A leucine on a helix, ringed by nanobody side chains, marks this site on a Bacteroidota tRNA (guanosine(18)-2'-O)-methyltransferase. The binder's framework and its CDR2 and CDR3 loops meet that helix, and CDR3 also runs beside a neighbouring strand. All structures and outcomes here are computed predictions, not measurements.

Target: MDDRELLDRLGAFITPHKRALFDRLAPQRTRHVTVVLEDLYQAHNASAVLRTCDLLGIQEVHAIEAHNRFTANKEIALGSDKWATVHRYAGPDGALACIGALRASGHRIVATTPHAEAWTPEDVPIDRPIAFCFGTELHGLSDTLLGSCDGTLRIPMHGFTESYNISVSAAIVLYTVMTRLRRSTVAWQPDEATITALKLQWTRAALHDATAIEQRLRTGAP

Starting nanobody: QVQLQESGGGLVQPGGSLRLSCAASGRIFNIIAVSWFRQAPGKEREFVATAEWEDGRTFYADSVQGRFTVSRDNAKNTVYLQMNSLKPEDTAVYYCAILRRLSESLPKLYWGQGTQVTVSS

Backbone model:
């Protein structure tokens, strides 16, 4: 059973409202822009970034859990964690695993920094898939991740304080970049196979017993 | 239960070539990609090259672009790294790594033991 056929059959188990919502949202998502969150230990920051990504149409988030578990707060995430695709990279090799995954998907890897000569959200190249890395509030990004980045990005700042809160930095960077992307000629929209895969992912997330239903459908049981 | 075995390292003069092999054994499934990393003495392990498992797309670090080529023999579950125009800066232990999807959202790297490449006069 191919994914299109499975989606048609699983779709019968969710409301027409949700099916229509998935149909409307899937073409507006993108894998062209993604984020890397390295060792965020405060759930409110993680949740705020997830919510921002969801609202901007950024489907995928990469969480490196070398020292801290990526945990969302439901009151802040407001369900955005349910629909997102979160890739978790646990253990001491987490940063290398994340780098490997991003290279396999063709992403340019850009580290955010409050210092040094860097791109800005307005001038960072967006012609290729791109991942923005945000580090911990206390220690920034690891040397491992920084060593494999293709460049750095800084939000221009003119205040007495030295940096934004991490979730605010993410919102400024991602909003600016996504606005540029949607105005561009870059092929940021998902293809039909990706749209079908997204709808399947969301349909499964909407069902209480998706695994059991799928098993019955694959064996021909009613 | 995936095991990786690298081979083909050695001593070579600047401008020379080597071909590294990475043989995978065990039950090979749910593979995202096979990658090469390297680690020079006193430095962090760094990305060299990758081959996506399903479609075979390759990507290279800027420092090796045009000199290194990844290829794959599906029948033998073996990935190769052809290294041409080698420079002293390429001296490192080279590691093969398989990126597996343990669940939809849980990718994990599995490492080989590494093979030494030394580029010296």
């Amino acid at each position: 059973m191919d994914d299109r056929e499975l989606l048609d059959r699983l779709g019968a188990f969710i409301t027409p409202h949700k099916r229509a919502l998935f149909d409307r949202l899937a073409p507006q998502r993108t894998r062209h822009v993604t984020v890397v969150l390295e060792d965020l230990y405060q759930a409110h920051n993680a949740s705020a970034v997830l919510r921002t990504c969801d609202l901007l149409g950024i489907q995928e988030v990469h969480a490196i859990e070398a020292h801290n578990r990526f945990t969302a707060n439901k009151e802040i995430a407001l369900g955005s964690d349910k629909w997102a695709t979160v890739h978790r990279y646990a253990g001491p090799d987490g940063a290398l695993a994340c780098i490997g995954a991003l290279r396999a998907s063709g992403h340019r890897i850009v580290a955010t920094t409050p210092h040094a000569e860097a791109w800005t959200p307005e001038d960072v190249p967006i012609d290729r898939p791109i991942a923005f890395c945000f580090g911990t509030e206390l220690h920034g990004l690891s040397d491992t991740l920084l060593g494999s980045c293709d460049g750095t990005l800084r939000i221009p700042m003119h205040g007495f304080t030295e940096s934004y809160n991490i979730s605010v930095s993410a919102a400024i960077v991602l909003y600016t970049v996504m606005t540029r992307l949607r105005r561009s000629t870059v092929a940021w929209q998902p293809d039909e196979a990706t749209i079908t895969a997204l709808k399947l992912q969301w349909t499964r997330a909407a069902l209480h017993d998706a695994t059991a239903i799928e098993q019955r459908l694959r064996t021909g049981a009613p | 239960q995936v095991q990786l075995q690298e081979s083909g390292g050695g001593l070579v003069q600047p401008g020379g070539s080597l071909r590294l092999s990475c043989a995978a054994s065990g039950r090979i499934f749910n593979i995202i990609a096979v990658s090469w990393f390297r680690q020079a003495p006193g430095k962090e392990r760094e990305f060299v090259a990758t081959a996506e498992w399903e479609d075979g797309r390759t990507f290279y670090a800027d420092s090796v672009q045009g000199r290194f080529t990844v290829s794959r023999d599906n029948a033998k579950n073996t990935v190769y790294l052809q290294m041409n125009s080698l420079k002293p800066e390429d001296t490192a232990v080279y590691y093969c790594a398989i990126l597996r999807r343990l669940s939809e959202s849980l990718p994990k790297l599995y490492w080989g033991q590494g093979t030494q490449v030394t580029v010296s006069s």

Residues are numbered sequentially along each chain, not by an antibody scheme.

## Variant 1

Would p.Thr50Pro + p.Phe59Leu + p.Leu109Ser bind less well than the starting design? Yes, it is predicted to bind far less well.

Originally, binder Thr50 and Phe59 rest against target Arg103, while binder Leu109 covers target Leu96 and Ala97. The variant has no reliable pose. Proline may distort the backbone and the smaller side chains may sacrifice nonpolar contact, but their effects cannot be separated. The starting design remains the running best.

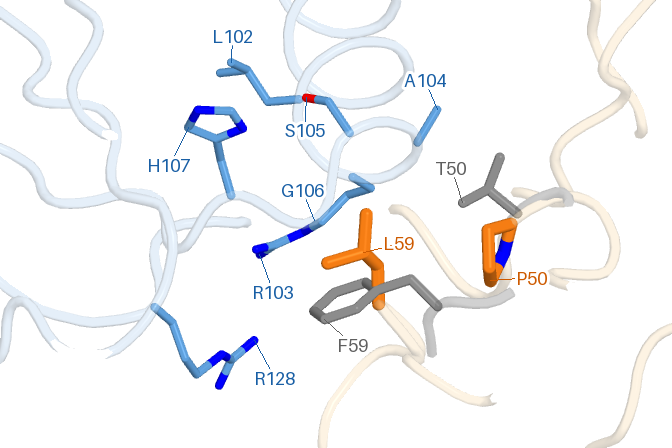
Substitutions p.Phe59Leu + p.Thr50Pro are laid onto the earlier pose near target Arg103 and Ala104, with old side chains gray, new ones orange and target residues blue. In every panel, a dashed line is a polar contact in that particular model; the text counts only contacts that most of the models share.

## Variant 2

Would p.Val34Asp + p.Glu52Val + p.Ser105Thr be preferred over the running best? Yes, it is predicted to bind better, and all three substitutions carry forward.

Binder Glu52 only grazes target Ala104, whereas Val52 settles against it, a sensible pairing of nonpolar groups. Binder Phe59 now reaches that alanine too. Binder Thr105 exchanges serine's hydrogen bond to the target Val86 backbone for packing against Val86 and His87, keeping the backbone hydrogen bond with target Arg88. Binder position 34 makes no steady contact either way. No single substitution can claim the gain.

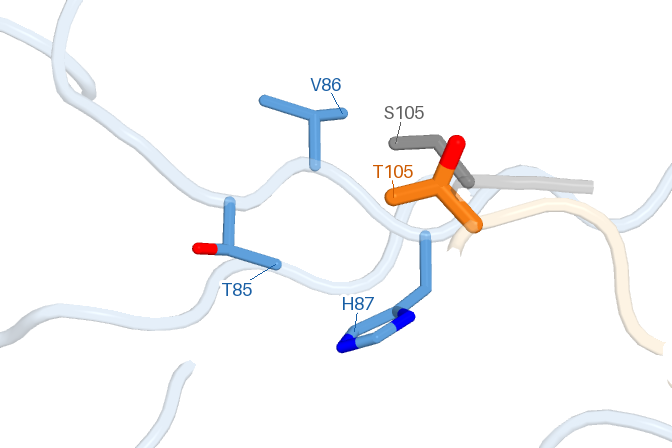
Substitution p.Ser105Thr appears beside target Thr85, Val86 and His87.

## Variant 3

Would p.Val52Ala + p.Phe59Trp + p.Thr105Asp make a stronger or weaker binder? Weaker, by prediction.

Binder Ala52 still touches target Ala104, but binder Trp59 leaves it and reaches target His107 and Arg108. Binder Asp105 loses the packing against target Val86 and His87, and binder Glu44 its packing against target Thr144. New hydrogen bonds from binder Arg57 to the target backbone at Ala104 and Ser105 apparently do not compensate.

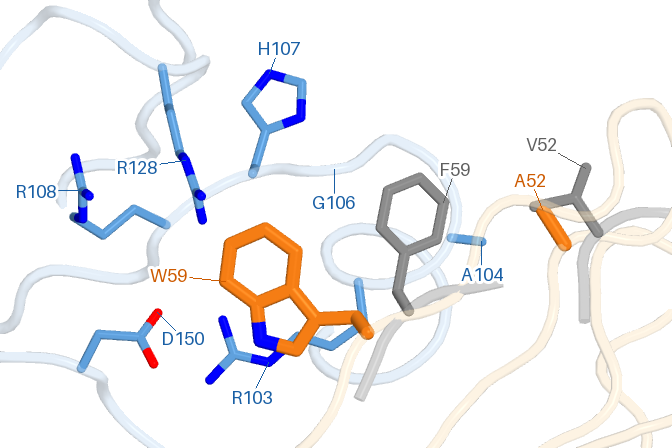
Substitutions p.Phe59Trp + p.Val52Ala appear with target Arg103, Ala104, His107 and Arg108.

## Variant 4

Does p.Thr50His + p.Arg57Lys + p.Thr105Asp disrupt association with the target? Yes, predicted association suffers severely.

In the running best, binder Thr50 meets target Arg103, binder Arg57 brushes target Ala104, and binder Thr105 lies along the target strand. The variant cannot be placed with confidence. Histidine may crowd the helix, and aspartate's charge may suit the strand poorly.

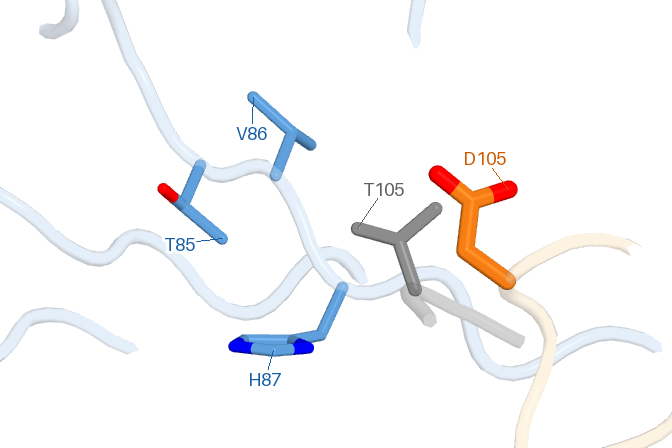
Substitution p.Thr105Asp is laid onto the earlier pose beside target Val86 and His87.

## Variant 5

Would p.Thr50Val + p.Phe59Asp + p.Leu99Lys bind less well than the running best? Yes, modelled binding is much poorer.

Binder Thr50 and Phe59 normally meet target Arg103, and binder Leu99 covers target Ala97 and Ala101. No dependable pose emerges. Aspartate might seem a partner for arginine, but replacing hydrophobic side chains with charges probably costs packing and makes burial harder.

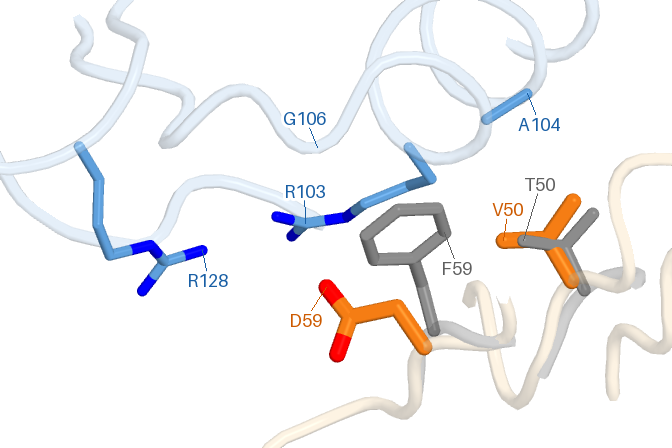
Substitutions p.Phe59Asp + p.Thr50Val are laid onto the earlier pose near target Arg103 and Ala104.

## Variant 6

Would p.Thr105Ser be preferred for engaging the target? No, the running best is predicted to bind far better.

This reversion isolates binder position 105. Serine regains its hydrogen bond to the target Val86 backbone but loses threonine's packing against Val86 and His87. Elsewhere, binder Pro107 gains target His87, while binder Leu99 loses target Ala97. Threonine's extra methyl group seems worth more here than serine's hydrogen bond.

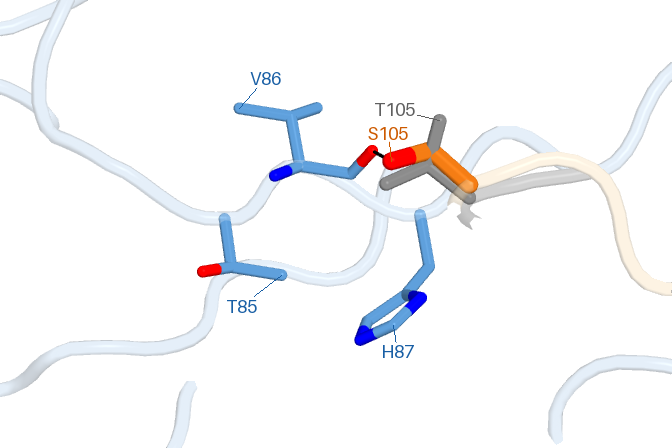
Substitution p.Thr105Ser appears beside target Thr85, Val86 and His87.

## Variant 7

With p.Thr50Pro + p.Leu99Ile + p.Leu106Ile, is the binder stronger or weaker? Much weaker, by prediction.

The replaced binder residues touch target Arg103, the Ala97 and Ala101 pair, and Arg88, respectively. Their successors' contacts are unknown because the pose is uncertain. Isoleucine branches nearer the backbone than leucine and may fit poorly, though proline alone could be responsible.

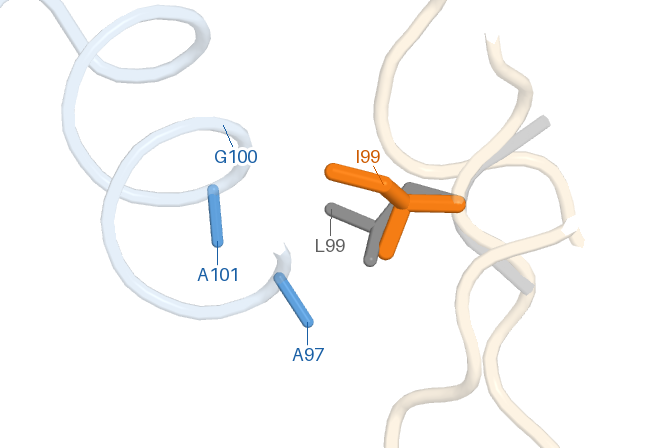
Substitution p.Leu99Ile appears with target Ala97, Gly100 and Ala101.

## Variant 8

Does p.Thr105His disrupt the binder's association? Yes, computed association is greatly weakened.

Binder His105 preserves the backbone hydrogen bond with target Arg88 but gives up the packing against target Val86 and His87. Its ring apparently cannot sit where compact, branched threonine does, so added bulk is no substitute for shape.

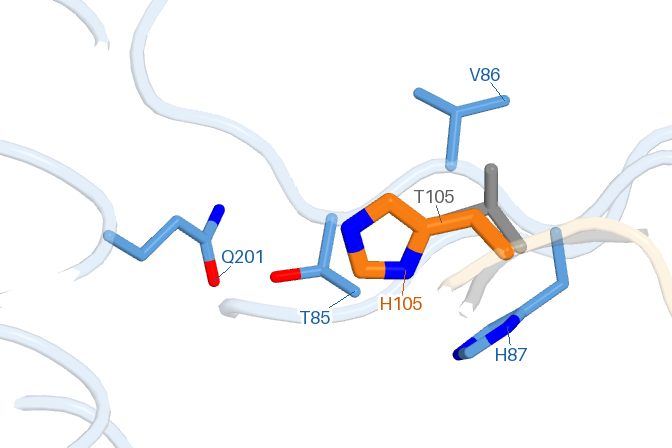
Substitution p.Thr105His appears with target Val86, His87 and Gln201.

## Variant 9

Would p.Val52Ile bind less well than the running best? Yes, it is expected to bind far less well.

Binder Val52 sits against target Ala104, and with isoleucine no trustworthy pose is found. Since both side chains are nonpolar and similarly branched, the likely problem is too little room for an extra carbon.

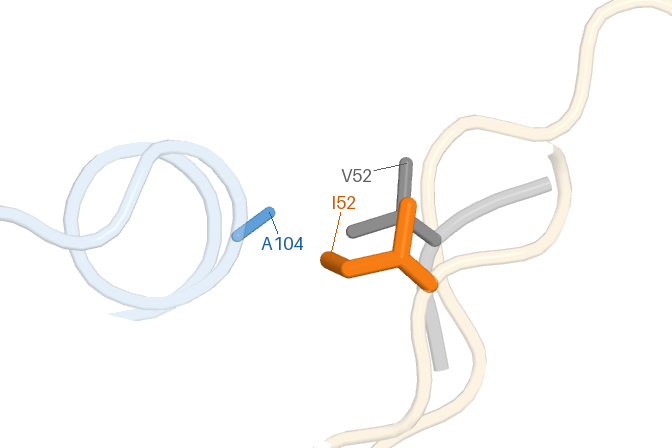
Substitution p.Val52Ile appears beside target Ala104.

## Variant 10

Would p.Leu99Pro be preferred over the running best? No, the prediction strongly favors the running best.

Binder Leu99 spans target Ala97 and Ala101, while the proline variant has no convincing placement. Proline reaches less far and restricts the backbone, so it may both uncover those alanines and reshape CDR3.

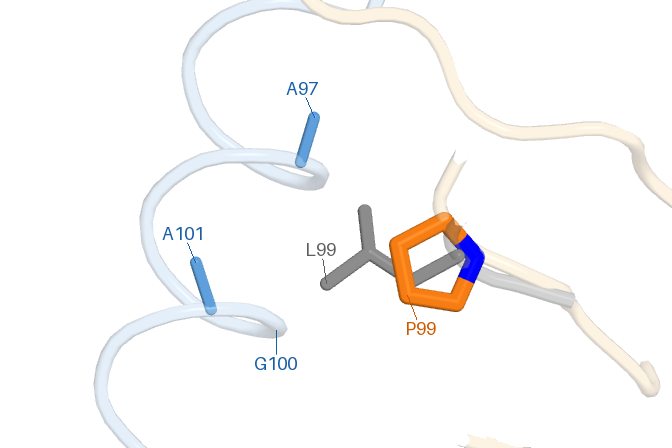
Substitution p.Leu99Pro is laid onto the earlier pose near target Ala97 and Ala101.

## Variant 11

Would you call the p.Leu99Trp variant a stronger or weaker binder? Far weaker, as modelled.

Leucine's fit against target Ala97 and Ala101 gives way to an uncertain pose. Tryptophan is also hydrophobic, but these small target residues probably bring the helix too close to admit its broad rings.

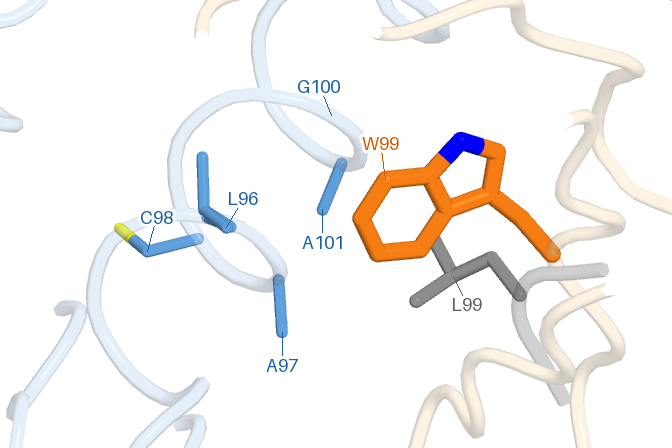
Substitution p.Leu99Trp appears with target Leu96, Ala97, Gly100 and Ala101.

## Variant 12

Does p.Arg101Tyr disrupt association with the target? No, predicted association improves, and the substitution joins the running best.

Neither arginine nor tyrosine at binder position 101 touches the target steadily, so contacts do not explain the gain. An indirect effect on CDR3 shape or charge is possible.

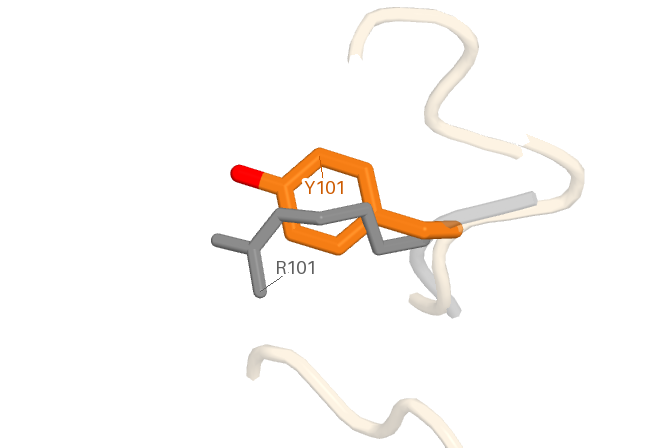
Substitution p.Arg101Tyr appears with no target residue close enough to draw.

## Variant 13

Would p.Ile32Met + p.Val52Leu + p.Leu109Pro bind less well than the running best? Yes, predicted binding falls sharply.

Beforehand, binder Ile32 skims target Ala104, binder Val52 presses against it, and binder Leu109 covers target Leu96 and Ala97. Afterwards, the pose is unreliable. The longer leucine may crowd the helix and proline may bend CDR3, but no substitution is isolated.

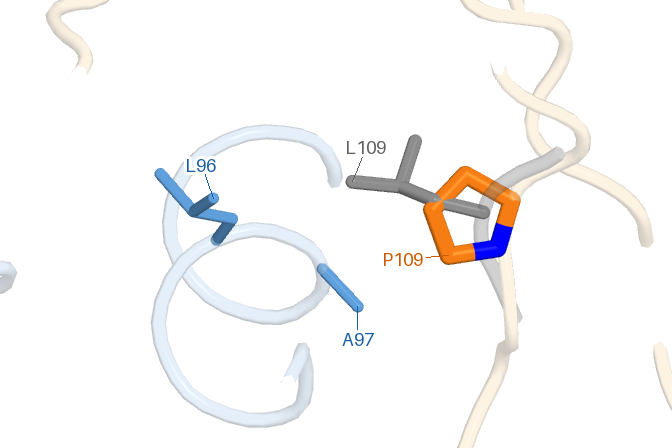
Substitution p.Leu109Pro is laid onto the earlier pose beside target Leu96 and Ala97.

## Variant 14

Would p.Pro107Ile be preferred for engaging the target? Yes, it is predicted to bind better and becomes the running best.

Binder Pro107 touches target Tyr89. Isoleucine keeps that contact, adds target His87 and forms a backbone hydrogen bond with target Arg88. Unlike proline, it has a backbone NH to donate, which plausibly extends the pairing with the target strand. Meanwhile, binder Thr50 shifts from target Arg103 to Ala104.

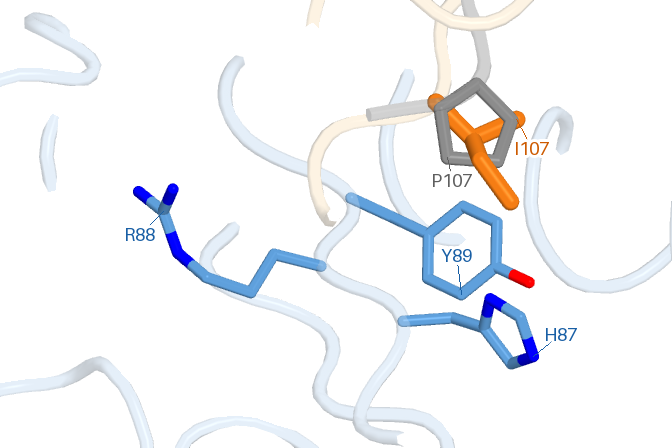
Substitution p.Pro107Ile appears with target His87, Arg88 and Tyr89.

## Variant 15

Would p.Ile28Leu give a stronger or weaker binder? Neither; predicted binding is comparable, and the running best stands.

Binder position 28, in CDR1, has no steady target contact with either side chain, which probably explains why this mild exchange matters little.

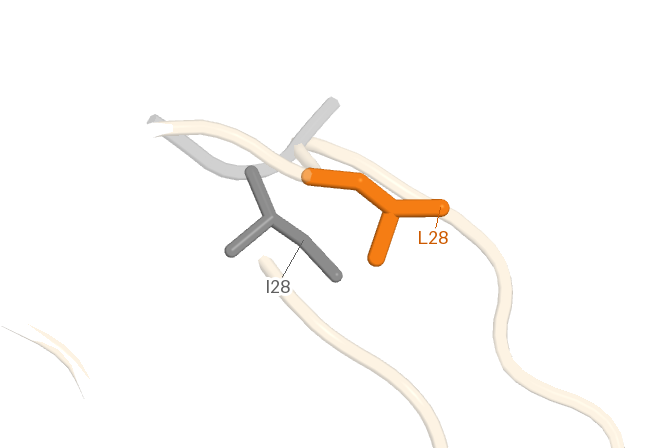
Substitution p.Ile28Leu appears with no target residue close enough to draw.

## What the target wants

The overall best design carries p.Val34Asp + p.Glu52Val + p.Arg101Tyr + p.Ser105Thr + p.Pro107Ile. It has a confidently modelled interface and is predicted to bind far better than the start.

Final nanobody: QVQLQESGGGLVQPGGSLRLSCAASGRIFNIIADSWFRQAPGKEREFVATAVWEDGRTFYADSVQGRFTVSRDNAKNTVYLQMNSLKPEDTAVYYCAILRYLSETLIKLYWGQGTQVTVSS

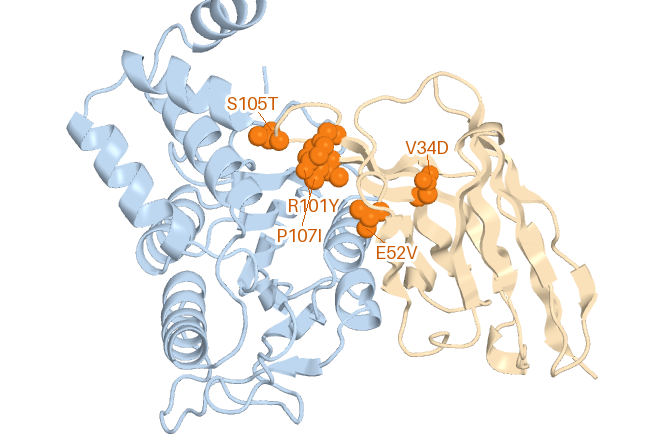
The final complex shows the target in pale blue and the binder in pale orange, with side chains that differ from the start as orange spheres.

Along the helix, the predictions favor closely sized nonpolar side chains: binder Leu99 against target Ala97 and Ala101, and binder Val52 against target Ala104. Small Thr50 and aromatic Phe59 complete that binder patch, though neither is varied alone. Binder Phe37, Arg45, Leu109 and Trp111 surround target Leu96, with their individual importance untested.

Along the strand, the predictions favor backbone pairing with target Arg88, flanked by binder Leu106 and by Ile107, which lies against target His87 and Tyr89. At binder position 105, threonine outperforms serine and histidine, although only its backbone hydrogen bond persists in the final model. Binder Tyr101 is favored without steady contact.

The predictions argue against enlarging binder Val52 or replacing binder Leu99 with proline or tryptophan. More tentatively, since the evidence comes from combined substitutions, they discourage new charges at binder positions 59, 99 and 105, and prolines at 50 and 109.